Student: The target is a DUF1064 domain-containing protein from Erythrobacteraceae, possibly just one domain of it: MKRYFARKTLCVHGHTHASSREASRCADLHLRERLGEITNLQVEPQFWFQIDGQPIKHLNGRRVGYKPDFTYTELPSQQDVAEDVKAKNGHMERDVPLRMAIFRHLFPHIELRVVK

The starting design is a 91-residue minibinder: QDDEKKIERLKFLASFLDLLIALFEKNKDPKDFLEKLKELFDKLSDEFDEELKKEMMKILNELEKADSKTLRSILKSMYKRVMEQIKKANQ

Predicted complex (target, then binder):
Amino acid sequence: MKRYFARKTLCVHGHTHASSREASRCADLHLRERLGEITNLQVEPQFWFQIDGQPIKHLNGRRVGYKPDFTYTELPSQQDVAEDVKAKNGHMERDVPLRMAIFRHLFPHIELRVVK
Amino acid sequence: QDDEKKIERLKFLASFLDLLIALFEKNKDPKDFLEKLKELFDKLSDEFDEELKKEMMKILNELEKADSKTLRSILKSMYKRVMEQIKKANQ
């Protein structure tokens, strides 16, 4: 099976990102962490959705979840943040906005931001 | 083409219904979660075109009226109909 064309970008910290915009943001966030402006920086952490402590699953058995591009904690406020770096074609006809809405509901302590 | 836009809309609705089925499969209080979802979707109106938002809200409203015992069956029936429409559109 042929893969759809996608240009992955290796960032200066050795992570492979889906785009150069994500790689650039990764570098910025790592610098902010070194400067003490944020902490607990994670790249593409996977969040799995649960209801009453039970995982929820697609019809095909795969777990339902959301993978932001980055998460971190801002200092000194200690606000937890999840970032999704929007592609140029990030229009409403994808299921990403739906997963973001569910994520906001299930993880209300994390501020989900779309970075353009 | 309009046919391509129709197929994309149907695929989004199928994804939406699949996620709803997943959310409610183990949920003991799906009606409370439906209410919260409707509030969240109202706040996200900028991220959906109006036609798609109307279709999503119509689905959520219909589910809100359904008996809890039949809710999952109704959802699966909706999903099946959307998948059949996608098949017909693809020939």

How does it sit?

Tutor: All structures and effects on binding here are computed, with nothing measured. Binder helix 1 lies along a target loop, where its D18 hydrogen-bonds to target H58 and the backbone of L59. Binder F16, L19, L23, L40 and F41 cover a largely hydrophobic patch around target L98, A101 and I102. Binder F48 rests on target P97, and Y79, from helix 4, on target L59.

Student: Does the binder gain or lose affinity with K26A+L40I?

Tutor: It gains a great deal of predicted affinity. In helix 1, K26 only grazes target Q54, while the small alanine lightly touches I51 and Q54 through I56. In helix 2, I40 keeps leucine's contacts with target A101 and H105. Nearby packing shifts: binder F41 gains target I102, for instance, and L23 loses it. Removing lysine may let the helix settle, but neither change is tested alone. This becomes the baseline.

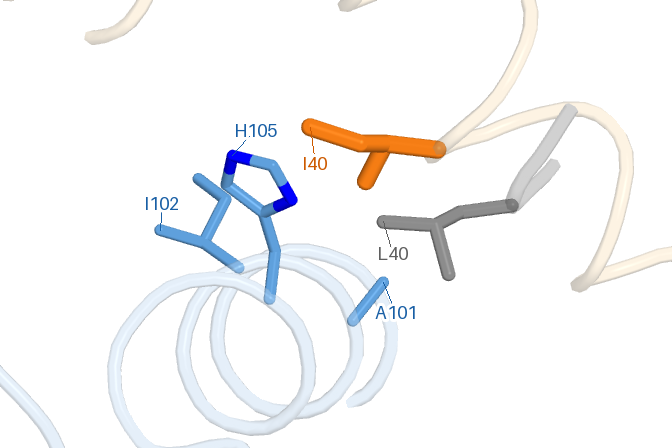
Binder L40I near target A101, I102 and H105, with the old side chain gray, the new one orange and target residues blue. Here and below, any dashes link polar atoms that lie close in one sampled model; the text follows the consensus of the predictions, so the two can differ.

Student: Is K11F a downgrade from that baseline?

Tutor: Yes, a large predicted downgrade, with no reliable binding pose. K11, in helix 1, has no steady target contact to lose, so the contacts don't explain it.

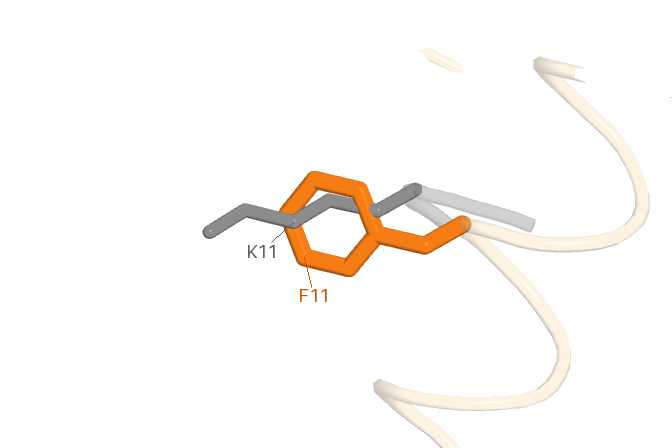
Binder K11F, with no target residue close enough to draw.

Student: How would F12L+F33M+F41N+E47W change the interaction?

Tutor: It is expected to weaken it greatly, leaving the pose uncertain. In the baseline, F12 packs against target R94, D95 and L98, F33 against I51, and F41 against L98, A101 and I102. Binder loop residue E47 forms salt bridges with target K86 and K116. Losing the aromatic rings, the charge pairing or both could be responsible.

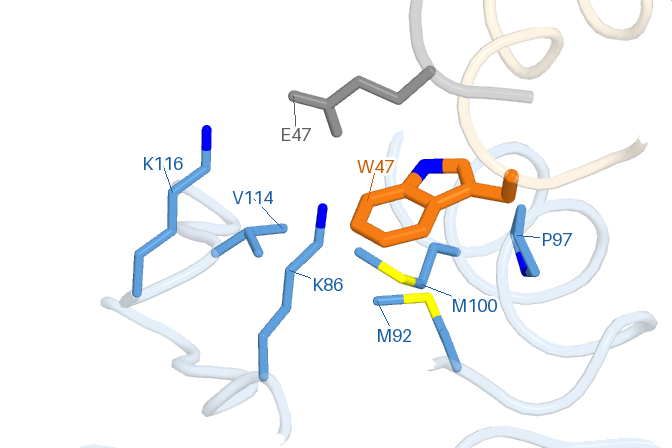
Binder E47W laid onto the baseline pose, near target K86, M92, P97 and K116.

Student: Does E47H+K58R make a better binder?

Tutor: No, a much worse one in the prediction, with no trustworthy pose. Binder K58, in helix 3, has no lasting target contact. Histidine is mostly neutral, so losing E47's attraction to the target lysines is a plausible cause.

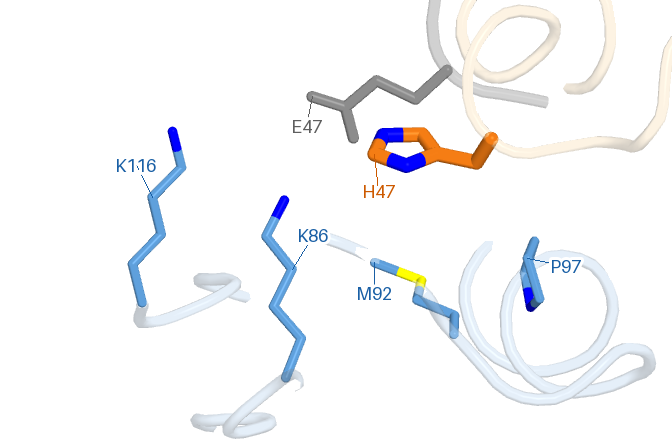
Binder E47H near target K86, P97 and K116.

Student: Would K43F count as affinity maturation?

Tutor: No, it sharply erodes modelled affinity. Binder K43 sits in a loop, clear of the target, and phenylalanine only brushes target R104. Despite some new packing elsewhere, binder F12 loses target D95, F41 loses I102 and E47 loses its salt bridge to K86. The ring seems to disturb more than it adds here.

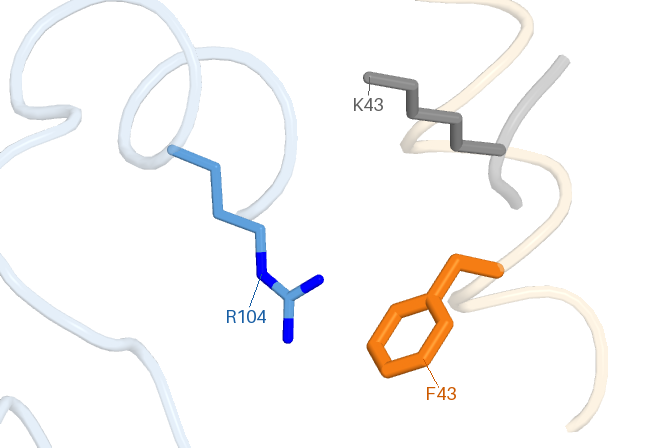
Binder K43F near target R104.

Student: A colleague thinks A26L+L44F binds more poorly than the baseline. Is that so?

Tutor: Yes, predicted binding is far poorer. L26 loses alanine's light contacts with the target loop, and binder A22 comes off target K57. In the binder loop, F44 lies on target A101 and R104, whereas L44 lies on P97. Either larger side chain could be shifting the fit.

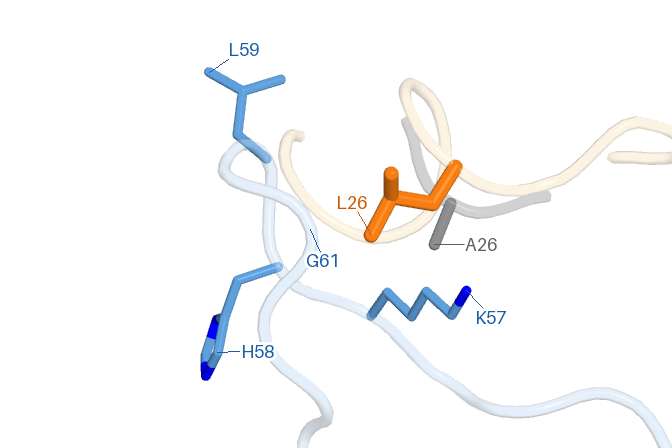
Binder A26L near target K57, H58 and L59, with the old binder laid onto the new pose.

Student: Is affinity gained or lost with R9E+D18N+A22G+Y79G?

Tutor: Much predicted affinity is lost, and no dependable pose emerges. R9E removes a like charge near target R94, which sounds helpful. But D18N neutralizes the binder's partner for target H58, while the glycines remove the side chains touching target K57 and L59. Their effects can't be separated.

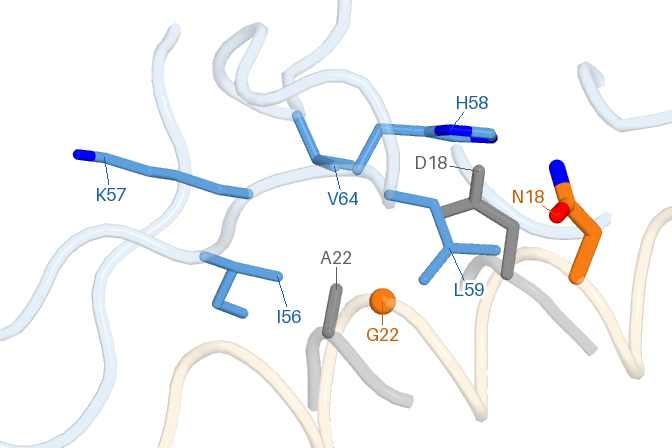
Binder D18N and A22G near target I56, K57, H58 and L59.

Student: Should F48Y+Y79F be considered a downgrade?

Tutor: Yes, a steep one by prediction. Y48 still rests on target P97, but F79 no longer holds L59. Binder D18 also loses its packing on L59, and A22 on K57. Tyrosine's hydroxyl may help seat this edge, though adding one at position 48 could also be costly.

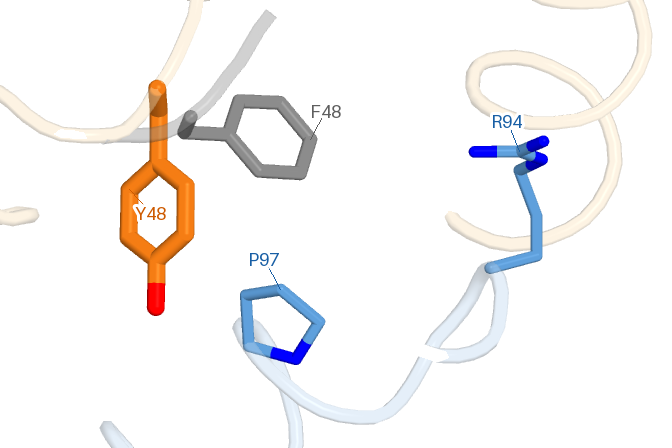
Binder F48Y near target R94 and P97.

Student: What would L23E+E47H do to the interaction?

Tutor: It would weaken the modelled interaction severely, with no clear pose left. Binder L23 packs on target I56, a hydrophobic surface poorly suited to glutamate, and E47H again removes the charge that pairs with target K86 and K116. Either could hurt.

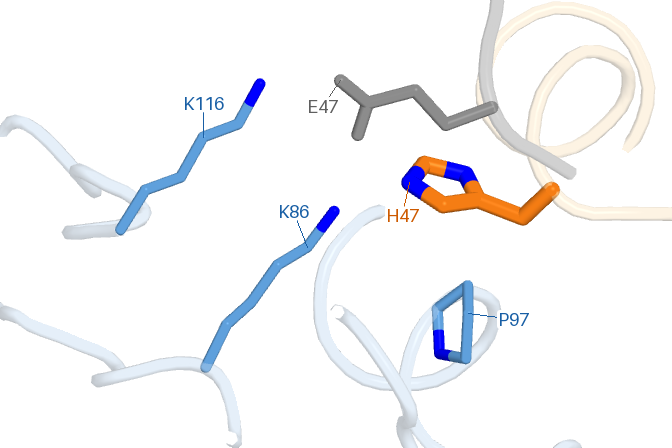
Binder E47H laid onto the baseline pose, near target K86, P97 and K116.

Student: Is the binder better with D18Y+L19F?

Tutor: No, it is predicted to be far worse, and its placement is unresolved. Binder D18 hydrogen-bonds to the target loop, and L19 fits against target L98 and I102. Neighbouring aromatic rings may crowd this central stretch and disrupt those bonds.

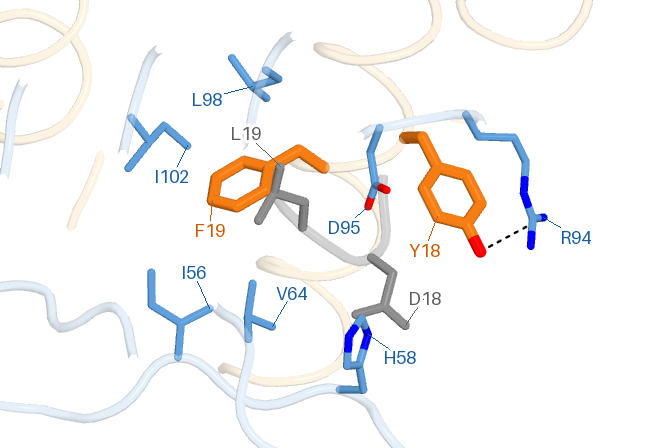
Binder L19F and D18Y near target H58, V64, L98 and I102.

Student: Is D32R an affinity-maturing change?

Tutor: No, it erodes computed affinity, plainly though less drastically. Neither side chain at this helix 2 position holds a target contact, and binder N27 even gains one with target I51. The contacts leave the loss unexplained.

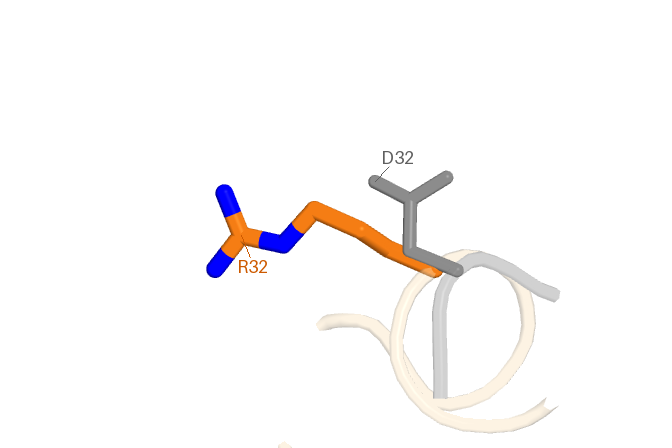
Binder D32R, with no target residue close enough to draw.

Student: My colleague suspects that A22G+K43F+K76M+S77A binds more poorly than the baseline. Do you agree?

Tutor: No, it is predicted to bind more strongly. G22 only skims target I56 and K57, where alanine packs on K57. F43 now lies against target A101, R104 and H105. In helix 4, M76 newly grazes target L59, while position 77 stays clear. Binder L23 moves from target I56 to I51, which A26 also packs against.

K43F alone is strongly unfavorable, so its effect appears to depend on its companions. Perhaps glycine lets the binder tilt and seat the ring, but no single change can take the credit. All four enter the baseline.

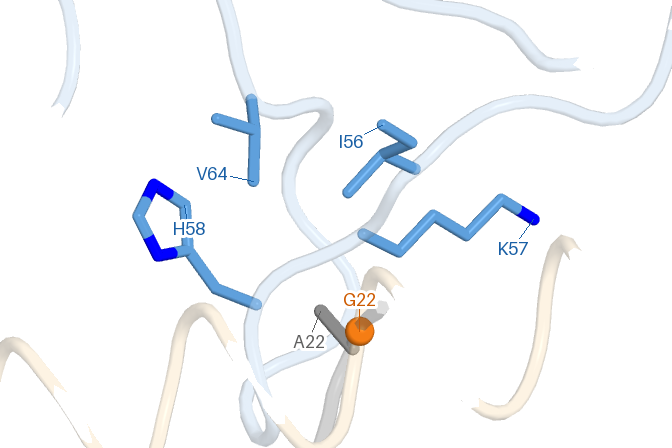
Binder A22G near target I56, K57, H58 and V64.

Student: Does A26Y+M56W gain or lose affinity?

Tutor: It loses heavily in the prediction, and no convincing pose remains. Binder A26 now nestles against target I51, Q54 and I56, while binder M56, in helix 3, just reaches target L98. Either site may lack room for a large ring.

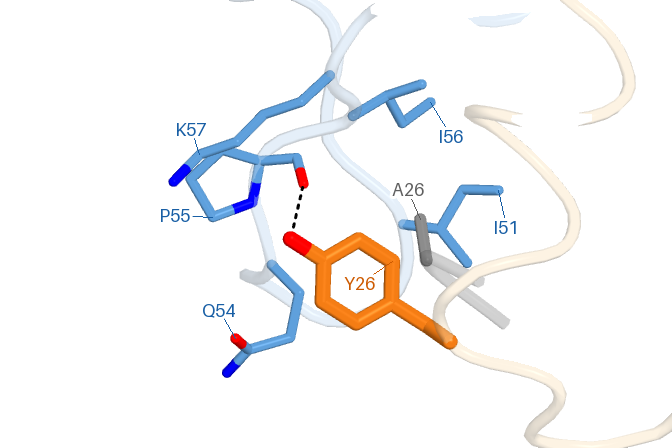
Binder A26Y near target I51, Q54, P55 and I56.

Student: Would you call K11E+Y79M a downgrade?

Tutor: Yes, a major predicted downgrade, without a settled pose. Binder K11 still has no steady contact, whereas Y79 packs on target L59. Flexible methionine may replace that ring poorly, but K11F shows that position 11 can matter too.

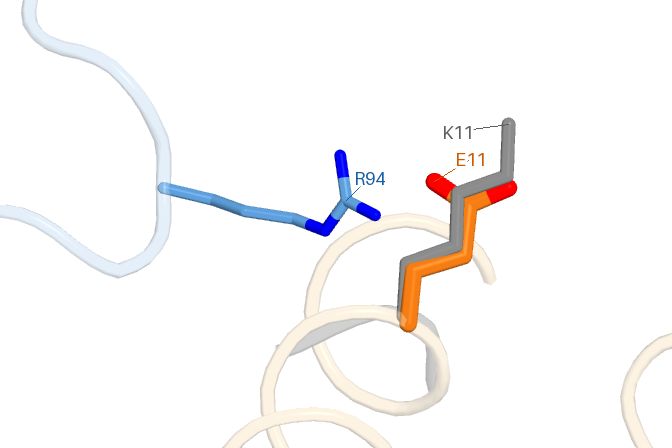
Binder K11E laid onto the baseline pose, near target R94.

Student: How would A26M affect the interaction?

Tutor: It is expected to weaken it greatly, and the pose becomes unreliable. This isolates binder position 26, suggesting that the space beside target I51, Q54 and I56 takes a methyl group but little more. That fits the designs carrying lysine, leucine or tyrosine there.

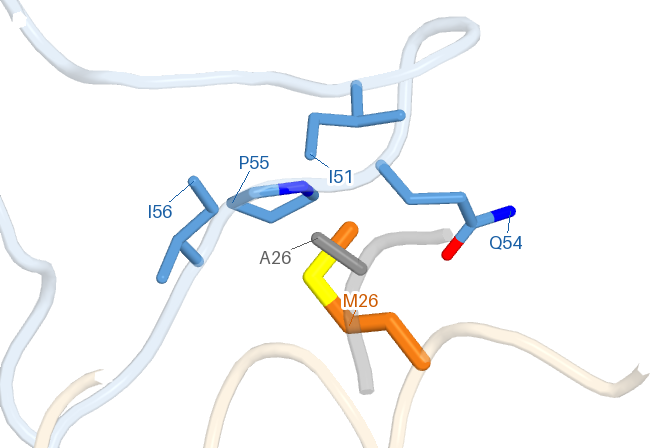
Binder A26M near target I51, Q54, P55 and I56.

Student: Does D18S+Y79I improve the binder?

Tutor: No, the prediction is much worse and offers no firm pose. Binder D18 and Y79 both touch target L59, and D18 also bonds to H58. Shortening both probably loosens the hold on that loop.

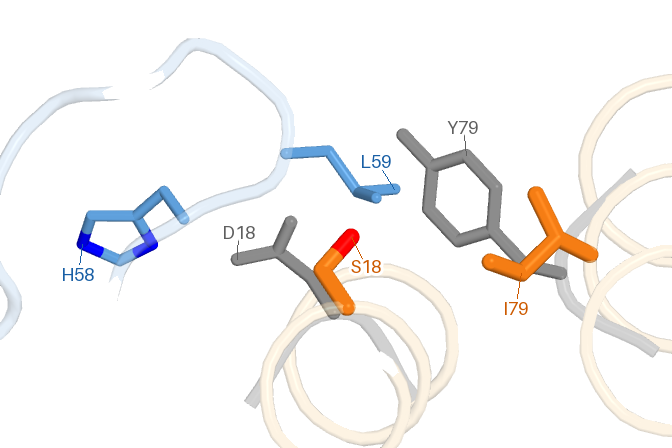
Binder D18S and Y79I laid onto the baseline pose, near target H58 and L59.

Student: Would D18S alone mature affinity?

Tutor: No, predicted affinity drops sharply. Serine keeps the packing and backbone hydrogen bond at target L59 but loses both packing and bonding with H58. Binder L19 picks up H58, while F12 loses target L98. Aspartate's reach and charge therefore seem important, consistent with the other replacements here.

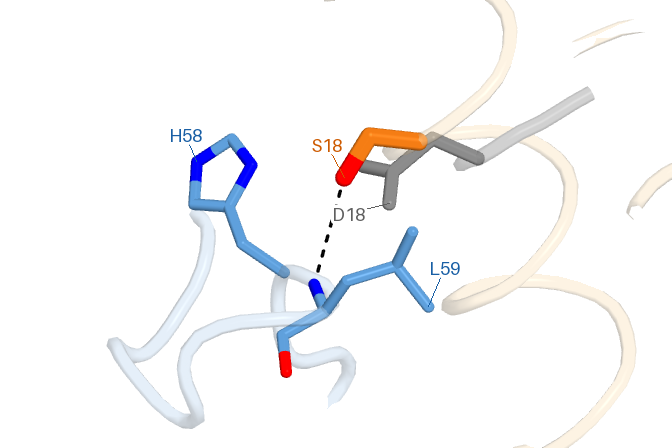
Binder D18S near target H58 and L59.

Student: Is my colleague right that K11L+F16E+L19K+F48Y binds more poorly than the baseline?

Tutor: Yes, far more poorly in the model, and in a different pose. Binder F16, L19 and F48 all pack on target L98, with L19 also on V64 and F48 on P97. None of their replacements keeps a steady contact, and L11 instead meets target A23. Charges facing the hydrophobic patch probably drive the binder off it.

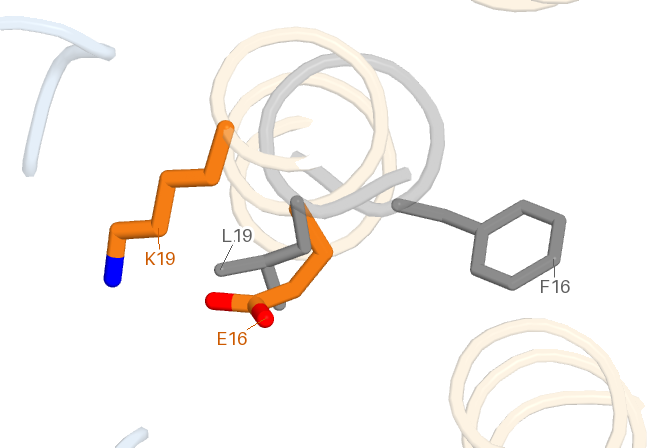
Binder L19K and F16E, with the old binder laid onto the new pose and no target residue close enough to draw.

Student: Does S15D gain or lose affinity?

Tutor: It gains predicted affinity. In helix 1, serine hardly reaches target D95, whereas aspartate packs against it and forms a salt bridge with target R94. That attraction apparently outweighs the like charge of D95. Binder L19 also gains target I102 and F41 gains A101, although some contacts with I51 and H105 go. The change joins the baseline.

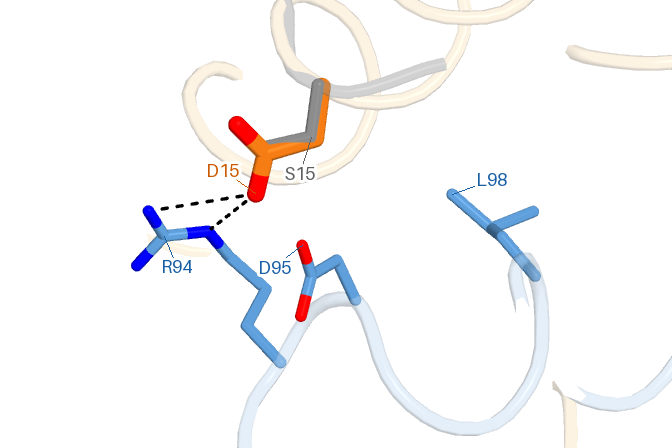
Binder S15D near target R94, D95 and L98.

Student: Which design is best overall?

Tutor: The one carrying S15D+A22G+K26A+L40I+K43F+K76M+S77A, predicted to bind far better than the start, with a confident interface: QDDEKKIERLKFLADFLDLLIGLFEANKDPKDFLEKLKEIFDFLSDEFDEELKKEMMKILNELEKADSKTLRSILMAMYKRVMEQIKKANQ

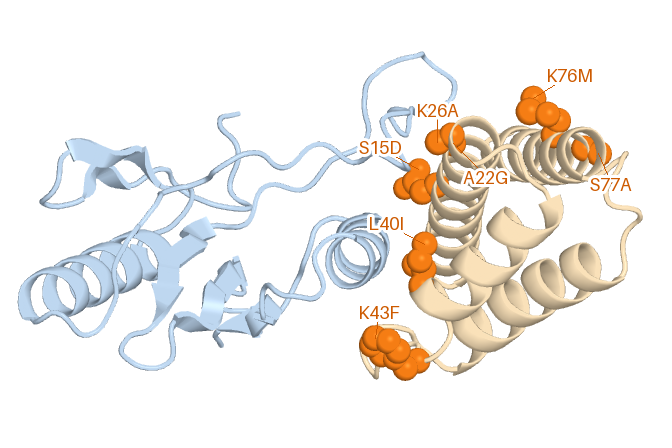
The final complex, with the target pale blue, the binder pale orange and side chains that differ from the start as orange spheres.

Student: So what does this target want from a binder?

Tutor: The predictions favor hydrophobic side chains at binder positions 12, 16, 19, 40, 41 and 48, covering target P97, L98, A101 and I102. Along the target loop, they favor leucine at binder position 23 and a small alanine at 26. Aspartate suits position 18, bonding to target H58 and L59, and position 15, pairing with target R94. Y79 on target L59 looks worth keeping, though it is never changed alone, and F43 by target R104 is favored only in combination.

They disfavor bulk at position 26, replacing D18, and charges facing the hydrophobic patch. Even binder positions without a steady contact, as K11 and D32 are when changed, cannot be assumed free to vary.